# Mutating an antibody against a YchJ-like domain

The target is a YchJ-like middle NTF2-like domain-containing protein from Cyanobacteriota.

Target sequence: MPGGFANATASDQQPCPCGGGCYGRCCAPMHRGERQALTAEQLMRSRYSAFVRGEVDYLLATHPEPGLGVVRRRRELQRSCRQLRWLGLTIREVRAGGPQDLEGIVRFEARHQGGVLRETSLFQRRDGRSDGAWLYIRALEEPFE

Starting antibody Fv, numbered sequentially along each chain: VH: QVQLVQSGAEVKKPGSSVKVSCKASGGSVSNFAISWVRQAPGQGLEWMGWILSLMVTRNYAQKFQGRVIITADESSNTAYMELNSLKSEDTAVYYCAKSANYDDDGVYYSSATHLDIWGQGTMVTVSS VL: DIVLTQTPLSLPVSLGDQASISCRSSQSSSSSNSNSRLHWYLQKPGQSPKLLIYKASNRASGVPDRFSGSGSGTDFTLKISRVEAEDLGVYFCSQVSYDITFTFGAGTKLELK

Computed backbone of the complex, before any changes:
């Protein structure tokens, strides 16, 4: 929790949807463009929180889809964020995706009112650079046991 | 249970675009991945791509990258496949098909898996 | 990309025959503890494909027990113990790679002699 700051917003003092403490000290700085995710896991957690909070610009910026128009992508994300009530996130496995890696894989379960989404997600650095922003690239086909 | 009903046949000229719809009933399009598969006359099956609208996750076969756009609209419970810059070799029946859920508990994979329910197909003919 | 090679491409039968269709993948399954990503579909004349067998050996709902699938790694087989008229059509195997490539074999046409 932000400790006694008079200008913190009410949402900053609430639990972060991803389970990482107060929103203002967890995912909010990334949603506001004040810092980038340092790891693939951080990016995954921040994207989950963005879906919960309707941070559509963050979702657009962290998932490049060349060849699709931004109006179409924005509309899709806005509908997704309105449609579902997310209930929690569990990270099951992380492969690479550290501060010095170019690629990372995060396997997670995201609970919502209709069931549980299980995904193995691929993350890569922008332009293949070690100082590039982490980006969500795509889902991978990997069965859960 | 789930049924997929596709839009009607279309005749198109080379260089134009087509947008095929796939309306789901008996389940929400947000709860399963939709793949698009085409079949040229007398030919086999060719996967084009998929979408899972839950977190707006999609992927395309490399052959169609840059020409295909796969989308979904939860309000009408309909998935769409748009193919641009049509050529005569794009003449085919286009199918939508849903990926199976992994468990009865509503667990969903976000990638394409086995396709348990198929639409009736949409014939697209590209001729001058 | 995965290449799935089906043999034979055409399989003439008499009703009541046993039939066997092979599918070979250029790429093996990713895990020894996972179900195979190899699936079988039947497309009857004039119809959409329908799921027949999933994860190498599991029959889809409503599929008669005369259909069985087996195999692992790169080699998979679909068997029909006694062919009936409604079994005629084209059989496709399919596999999804880790890199999200969904591939079909060329098909095996099961037809009357």
């Amino acid at each position: 929790m932000p400790g006694g700051f008079a200008n913190a917003t009410a949402s900053d003092q609430q639990p972060c949807p991803c389970g990482g403490g107060c929103y203002g000290r967890c995912c909010a700085p990334m949603h506001r463009g004040e810092r980038q995710a340092l790891t693939a896991e951080q990016l995954m957690r921040s994207r989950y929180s963005a879906f919960v909070r309707g941070e559509v610009d963050y979702l657009l910026a962290t998932h490049p889809e060349p060849g699709l128009g931004v109006v179409r992508r924005r509309r899709e994300l806005q509908r997704s964020c309105r449609q579902l009530r997310w209930l929690g996130l569990t990270i099951r496995e992380v492969r690479a995706g550290g501060p010095q890696d170019l690629e990372g894989i995060v396997r997670f379960e995201a609970r919502h009112q209709g069931g549980v989404l299980r995904e193995t997600s691929l993350f890569q650095r922008r332009d293949g650079r070690s100082d590039g922003a982490w980006l969500y690239i795509r889902a991978l086909e990997e069965p859960f046991e | 249970q789930v049924q997929l009903v596709q839009s009607g046949a279309e005749v198109k000229k080379p260089g134009s675009s087509v947008k095929v719809s796939c309306k789901a009933s008996g389940g929400s399009v947000s709860n399963f991945a939709i793949s698009w598969v085409r079949q040229a006359p007398g030919q086999g099956l060719e996967w084009m791509g998929w979408i899972l609208s839950l977190m707006v996750t999609r992927n395309y076969a490399q052959k169609f990258q840059g020409r295909v756009i796969i989308t979904a609209d939860e309000s009408s419970n309909t998935a769409y496949m748009e193919l641009n810059s049509l050529k005569s070799e794009d003449t085919a029946v286009y199918y939508c098909a849903k990926s199976a859920n992994y468990d009865d508990d509503g667990v969903y994979y976000s990638s394409a898996t086995h396709l348990d329910i198929w639409g009736q197909g949409t014939m697209v003919t590209v001729s001058s | 990309d995965i290449v799935l090679t089906q043999t034979p491409l055409s399989l003439p039968v008499s009703l009541g025959d046993q039939a066997s269709i092979s599918c070979r993948s250029s790429q093996s399954s990713s895990s020894s503890n996972s179900n195979s990503r190899l699936h079988w579909y039947l497309q009857k004349p004039g119809q959409s494909p329908k799921l027949l067998i999933y994860k190498a050996s599991n029959r889809a709902s409503g599929v008669p027990d005369r259909f069985s699938g087996s195999g692992s790694g790169t080699d998979f087989t679909l068997k029909i113990s006694r062919v009936e008229a409604e079994d005629l059509g084209v059989y496709f195997c399919s596999q999804v790679s880790y890199d999200i490539t969904f591939t079909f074999g060329a098909g095996t046409k099961l037809e009357l002699k």

All structures and outcomes here are computed predictions of interface quality, untested by experiment.

## Variant 1: heavy-chain Tyr108 to Met

Heavy-chain Tyr108 to Met is predicted to be beneficial, and the variant becomes the parent. This CDR-H3 position keeps its backbone hydrogen bonds with target Val116 and Arg118, while the flexible methionine adds packing against target Leu117, plausibly a better hydrophobic fit. Heavy-chain Thr57 also gains a hydrogen bond to target Tyr136.

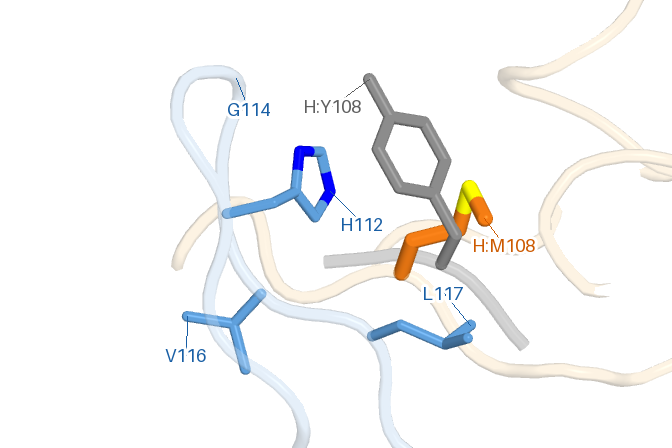
Heavy-chain Tyr108 (gray) to Met (orange), with target His112, Gly114, Val116 and Leu117 in blue. Here and below, any dashes link polar atoms that lie close in one sampled model; the text follows the consensus of the predictions, so the two can differ.

## Variant 2: heavy-chain Met55 to Phe

With heavy-chain Met55 to Phe, the design is inferior by the score. In CDR-H2, methionine nestles against target Phe51, Trp86 and Leu117. Phenylalanine keeps all three and adds target Phe108, so lost contacts are not the explanation; a rigid ring may simply fit less comfortably.

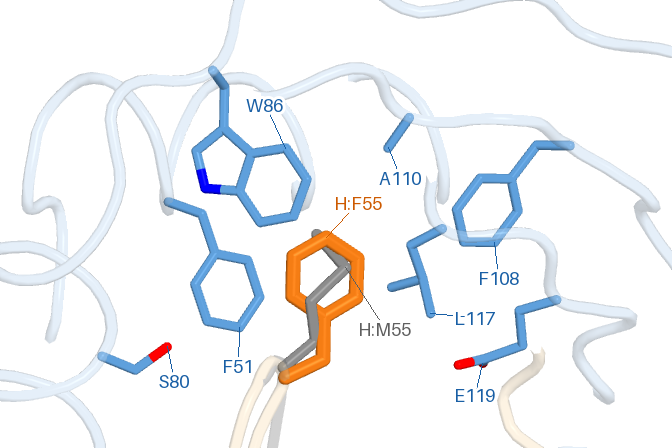
Heavy-chain Met55 to Phe, among target Phe51, Trp86, Phe108 and Leu117.

## Variant 3: light-chain Tyr98 to Leu

Light-chain Tyr98 to Leu is predicted to be neutral, so the parent stays. This CDR-L3 residue loses its packing against target Leu140 and Glu141 but retains its backbone hydrogen bond with the latter. The aromatic ring seems dispensable.

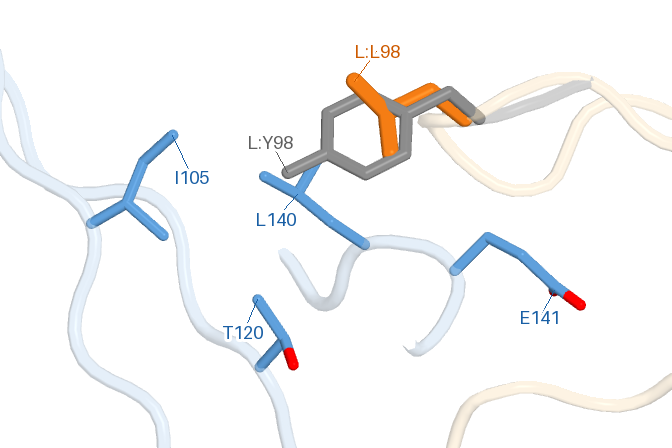
Light-chain Tyr98 to Leu, beside target Leu140 and Glu141.

## Variant 4: heavy-chain Leu54 to Glu

Heavy-chain Leu54 to Glu is predicted to be strongly deleterious. The CDR-H2 leucine rests against target Leu84, Trp86 and Leu117, with a backbone hydrogen bond to target Ser80. With glutamate, the antibody cannot be placed reliably, probably because a charge is costly in such oily surroundings.

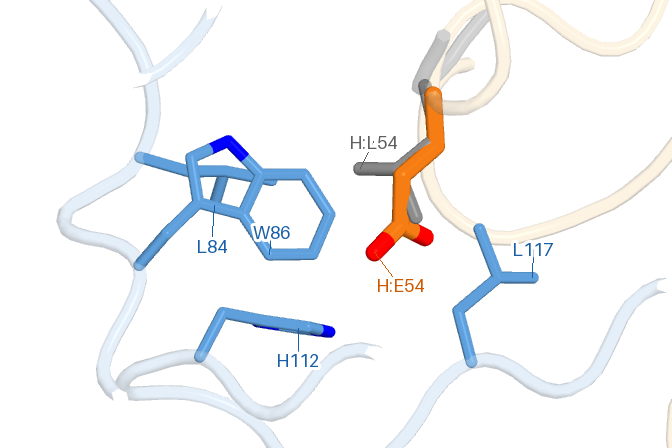
Heavy-chain Leu54 to Glu, overlaid on the parent's pose near target Leu84, Trp86 and Leu117.

## Variant 5: light-chain Ile100 to Leu

Light-chain Ile100 to Leu proves far inferior by the score. Both isomers contact target Ala139, Leu140 and Glu141 from CDR-L3. However, hydrogen bonds vanish between heavy-chain Thr57 and target Tyr136, and between heavy-chain Ser111 and target Glu141. Isoleucine's particular shape may help align the surrounding loops.

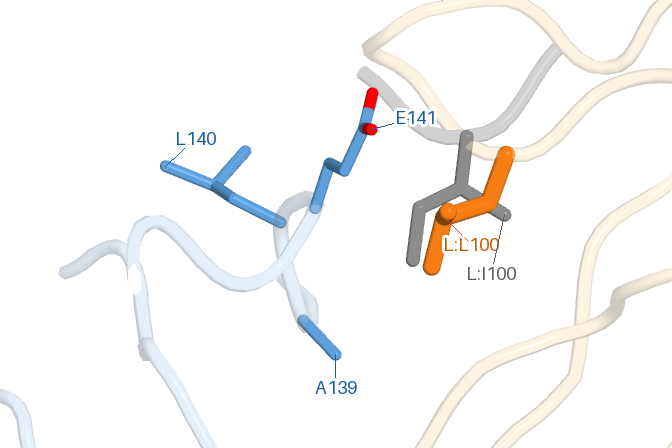
Light-chain Ile100 to Leu, against target Ala139, Leu140 and Glu141.

## Variant 6: heavy-chain Ile51 to Val

The prediction for heavy-chain Ile51 to Val is deleterious. Neither side chain touches the target consistently, yet heavy-chain Arg58 loses its packing against target Leu68, as does light-chain Tyr98 against target Glu141. The effect looks indirect, perhaps through weaker support for CDR-H2.

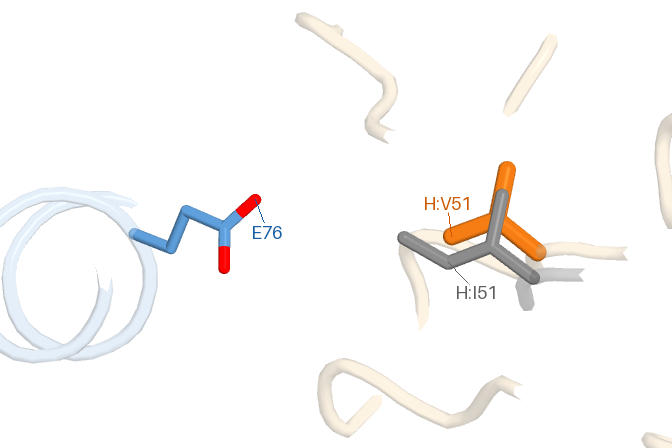
Heavy-chain Ile51 to Val, with target Glu76.

## Variant 7: heavy-chain Met55 to Pro

Heavy-chain Met55 to Pro leaves the design far inferior by the score, with no dependable model of the complex. Proline likely cannot match methionine's reach toward target Phe51, Trp86 and Leu117, and it also constrains the loop's backbone.

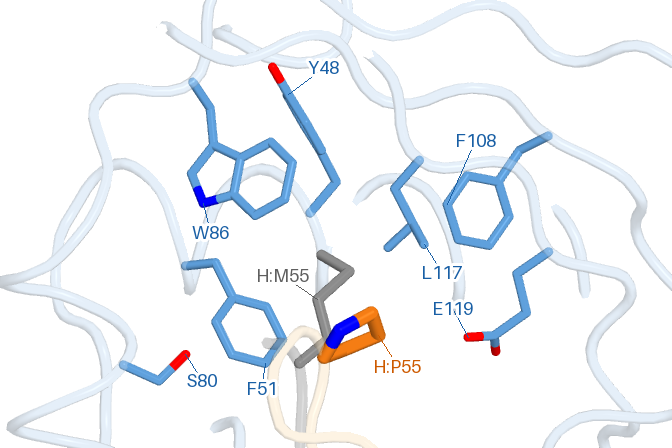
Heavy-chain Met55 to Pro, overlaid on the parent's pose near target Phe51, Trp86 and Leu117.

## Variant 8: light-chain Ser34 to Asn

For light-chain Ser34 to Asn, the predicted effect is neutral, and the parent is unchanged. Neither polar residue makes lasting contact with the target from this CDR-L1 position.

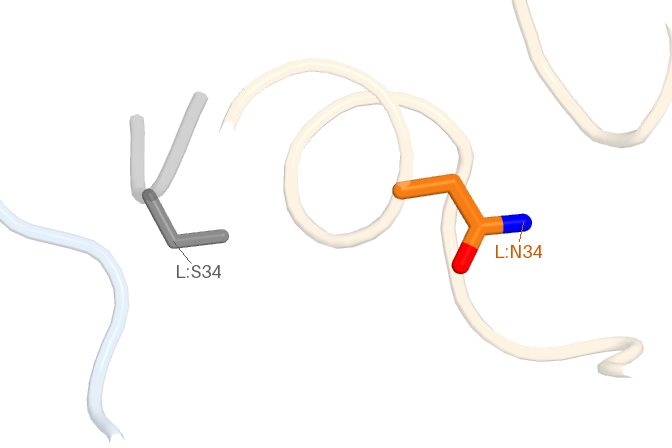
Light-chain Ser34 to Asn, with the parent overlaid on the variant's pose and no target residue near enough to draw.

## Variant 9: heavy-chain Thr57 to Leu

Heavy-chain Thr57 to Leu is superior by the score and becomes the parent. In CDR-H2, threonine hydrogen-bonds to target Tyr136 and touches target Ala139. Leucine trades both for packing against that tyrosine, suggesting that covering the ring is worth more than the polar bond. Nearby, heavy-chain Leu54 exchanges target Trp86 and Leu117 for Gln83.

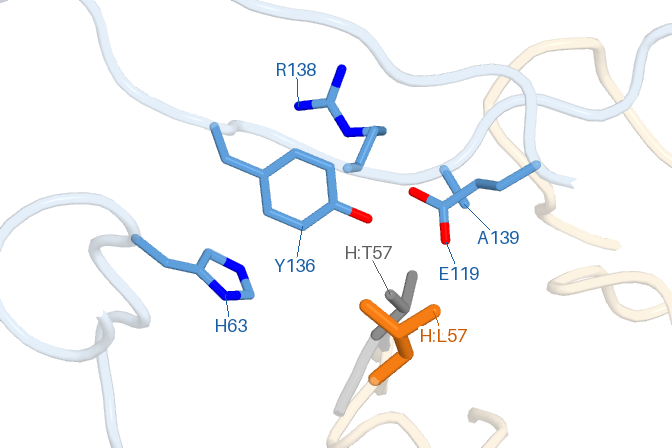
Heavy-chain Thr57 to Leu, near target Tyr136 and Ala139.

## Variant 10: heavy-chain Ser110 to Ala

Heavy-chain Ser110 to Ala is predicted to be deleterious. This CDR-H3 position keeps its backbone bond with target Arg118 and still touches target Glu119, but its hydrogen bond to that glutamate disappears with the hydroxyl, the likely cost. Heavy-chain Tyr109 also loses contact with target Phe144.

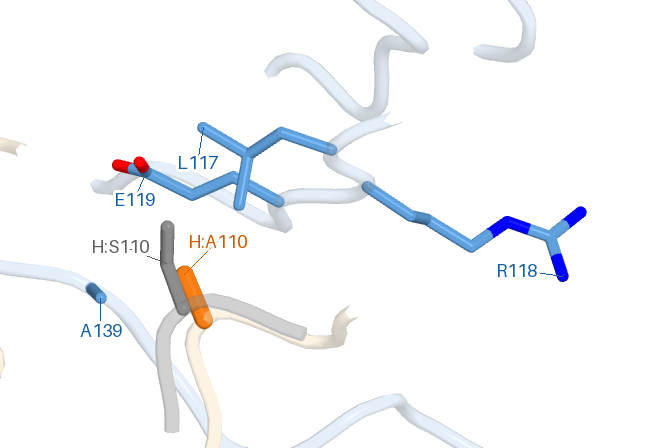
Heavy-chain Ser110 to Ala, beside target Arg118 and Glu119.

## Variant 11: heavy-chain Leu54 to Pro

Heavy-chain Leu54 to Pro comes out inferior by the score. Proline keeps target Leu84 and swaps target Gln83 for Trp86, but loses the backbone hydrogen bond to target Ser80. The antibody shifts, and heavy-chain Met108 loses its hold on target Leu117 and Arg118. Being nonpolar is apparently not enough here; backbone geometry seems to matter too.

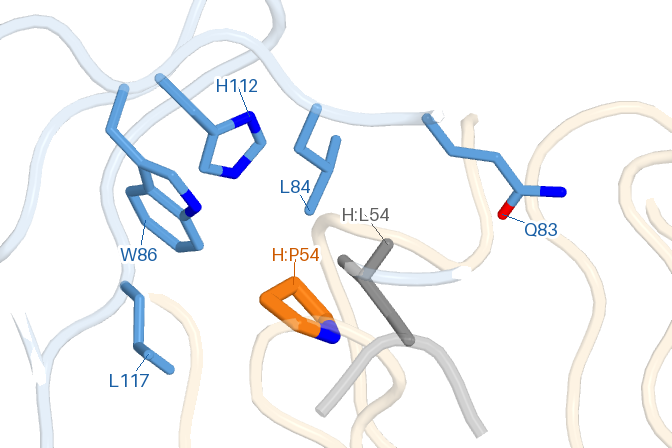
Heavy-chain Leu54 to Pro, near target Gln83, Leu84 and Trp86.

## Variant 12: heavy-chain Leu54 to Glu

Heavy-chain Leu54 to Glu, on the current parent, is predicted to be strongly deleterious. Leucine now lies against target Gln83 and Leu84, still bonded to target Ser80. Glutamate again yields no trustworthy arrangement, reinforcing the inference that this patch disfavors negative charge.

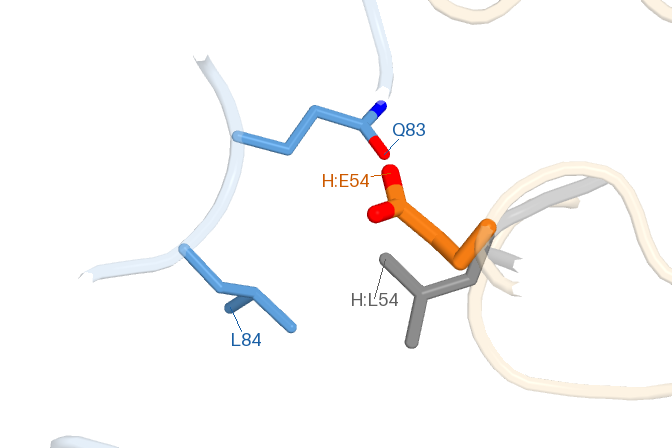
Heavy-chain Leu54 to Glu, overlaid on the parent's pose beside target Gln83 and Leu84.

## Variant 13: heavy-chain Tyr109 to Asp

With heavy-chain Tyr109 to Asp, the design is far inferior by the score. The CDR-H3 tyrosine hydrogen-bonds to target Arg118 and lies against both it and target Phe144. Aspartate only grazes them. Its charge could complement arginine, but it appears too short to replace the ring's broad contact.

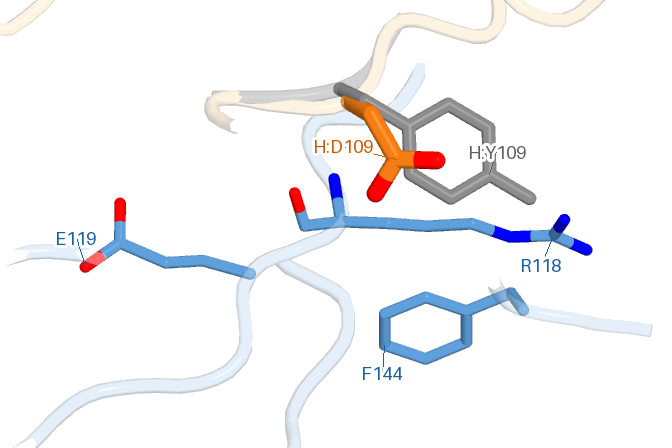
Heavy-chain Tyr109 to Asp, near target Arg118 and Phe144.

## Variant 14: light-chain Ile100 to Phe

A strongly deleterious effect is predicted for light-chain Ile100 to Phe. Contacts with target Ala139, Leu140 and Glu141 persist, but CDR-H3 loses packing against target Val116 and Phe144. As with leucine, the bond from heavy-chain Ser111 to target Glu141 breaks, again suggesting that isoleucine's shape matters to its neighbors.

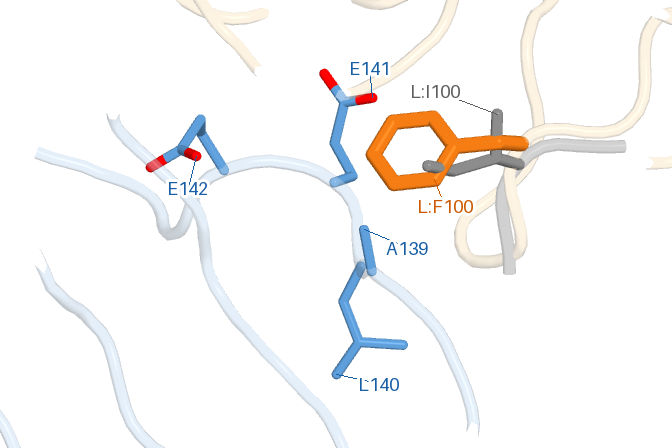
Light-chain Ile100 to Phe, against target Ala139, Leu140 and Glu141.

## Variant 15: light-chain Tyr98 to Arg

Light-chain Tyr98 to Arg is predicted to be beneficial, making this variant the parent. Arginine keeps the backbone bond with target Glu141 and the packing against target Leu140 and Glu142, while tyrosine's hydrogen bond to the latter becomes a salt bridge. That attraction, unavailable to leucine, presumably outweighs repulsion from nearby target Arg95.

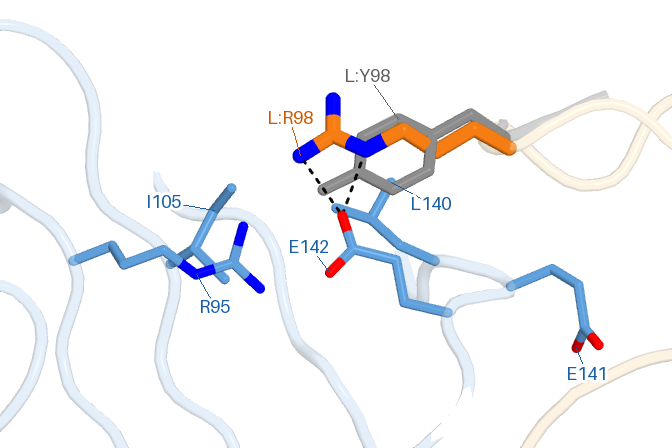
Light-chain Tyr98 to Arg, with target Arg95, Leu140, Glu141 and Glu142.

## Variant 16: heavy-chain Val107 to Thr

By the score, heavy-chain Val107 to Thr is inferior. In CDR-H3, valine packs against target Val116 and Arg118. The more polar threonine instead forms a backbone bond with target Val116, while heavy-chain Met108 loses both its backbone bonds and its contact with target Leu117. Valine may keep the loop aligned with this target strand.

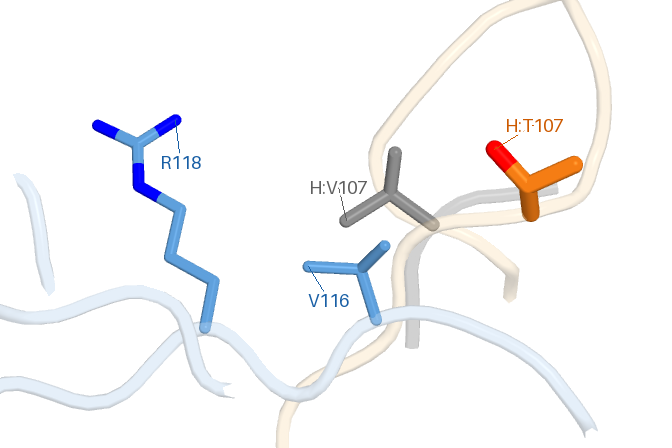
Heavy-chain Val107 to Thr, beside target Val116 and Arg118.

## Variant 17: heavy-chain Met55 to Phe

On the current parent, heavy-chain Met55 to Phe is predicted to be deleterious. The ring keeps methionine's contacts with target Trp86 and Leu117 and adds target Leu84. However, heavy-chain Val107 and Met108 lose packing against target Arg118 and Leu117 respectively, and heavy-chain Tyr109 loses its hydrogen bond. Despite gains elsewhere, the ring again seems a poorer fit.

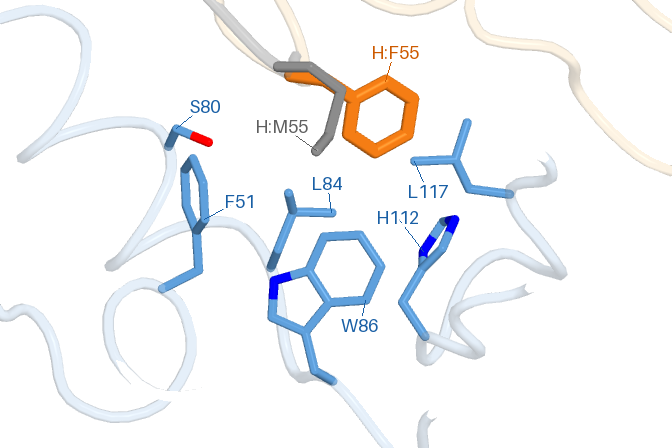
Heavy-chain Met55 to Phe, among target Leu84, Trp86 and Leu117.

## The resulting design

The best design is variant 15, which carries heavy-chain Tyr108 to Met, heavy-chain Thr57 to Leu and light-chain Tyr98 to Arg. It is far superior to the start by the score, and its interface is predicted with confidence.

Final sequence: VH: QVQLVQSGAEVKKPGSSVKVSCKASGGSVSNFAISWVRQAPGQGLEWMGWILSLMVLRNYAQKFQGRVIITADESSNTAYMELNSLKSEDTAVYYCAKSANYDDDGVMYSSATHLDIWGQGTMVTVSS VL: DIVLTQTPLSLPVSLGDQASISCRSSQSSSSSNSNSRLHWYLQKPGQSPKLLIYKASNRASGVPDRFSGSGSGTDFTLKISRVEAEDLGVYFCSQVSRDITFTFGAGTKLELK

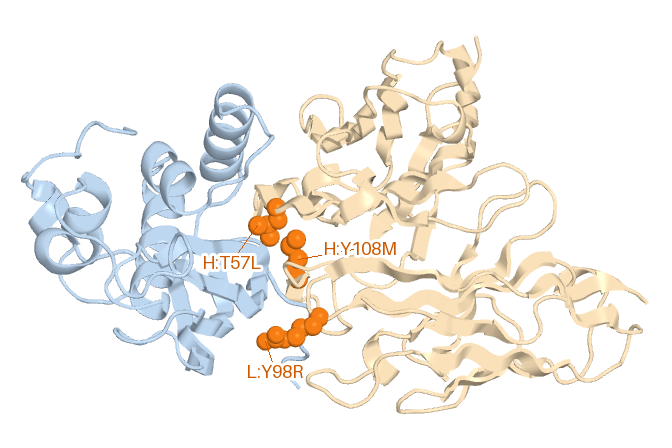
The final complex, with the target pale blue, the antibody pale orange and the mutated side chains as orange spheres.

## What this target wants

In CDR-H2, the predictions favor well-fitted nonpolar side chains: heavy-chain Leu54 against target Leu84, flexible heavy-chain Met55 against target Trp86 and Leu117, and heavy-chain Leu57 against target Tyr136. Heavy-chain Ile51 seems to support them indirectly.

Along the target strand from Val116 to Glu119, they favor backbone pairing with CDR-H3, supported by nonpolar heavy-chain Val107 and Met108, an aromatic ring at heavy-chain Tyr109 and a hydroxyl at heavy-chain Ser110. Near the target's acidic tail, they favor light-chain Arg98 facing target Glu142, and the specific shape of light-chain Ile100.

The predictions disfavor acidic residues at heavy-chain 54 and 109, proline at heavy-chain 54 and 55, and phenylalanine at heavy-chain 55 and light-chain 100. Even conservative swaps at heavy-chain 51, 107 and 110 or light-chain 100 are predicted to be costly, and each comes with lost contacts elsewhere in the interface.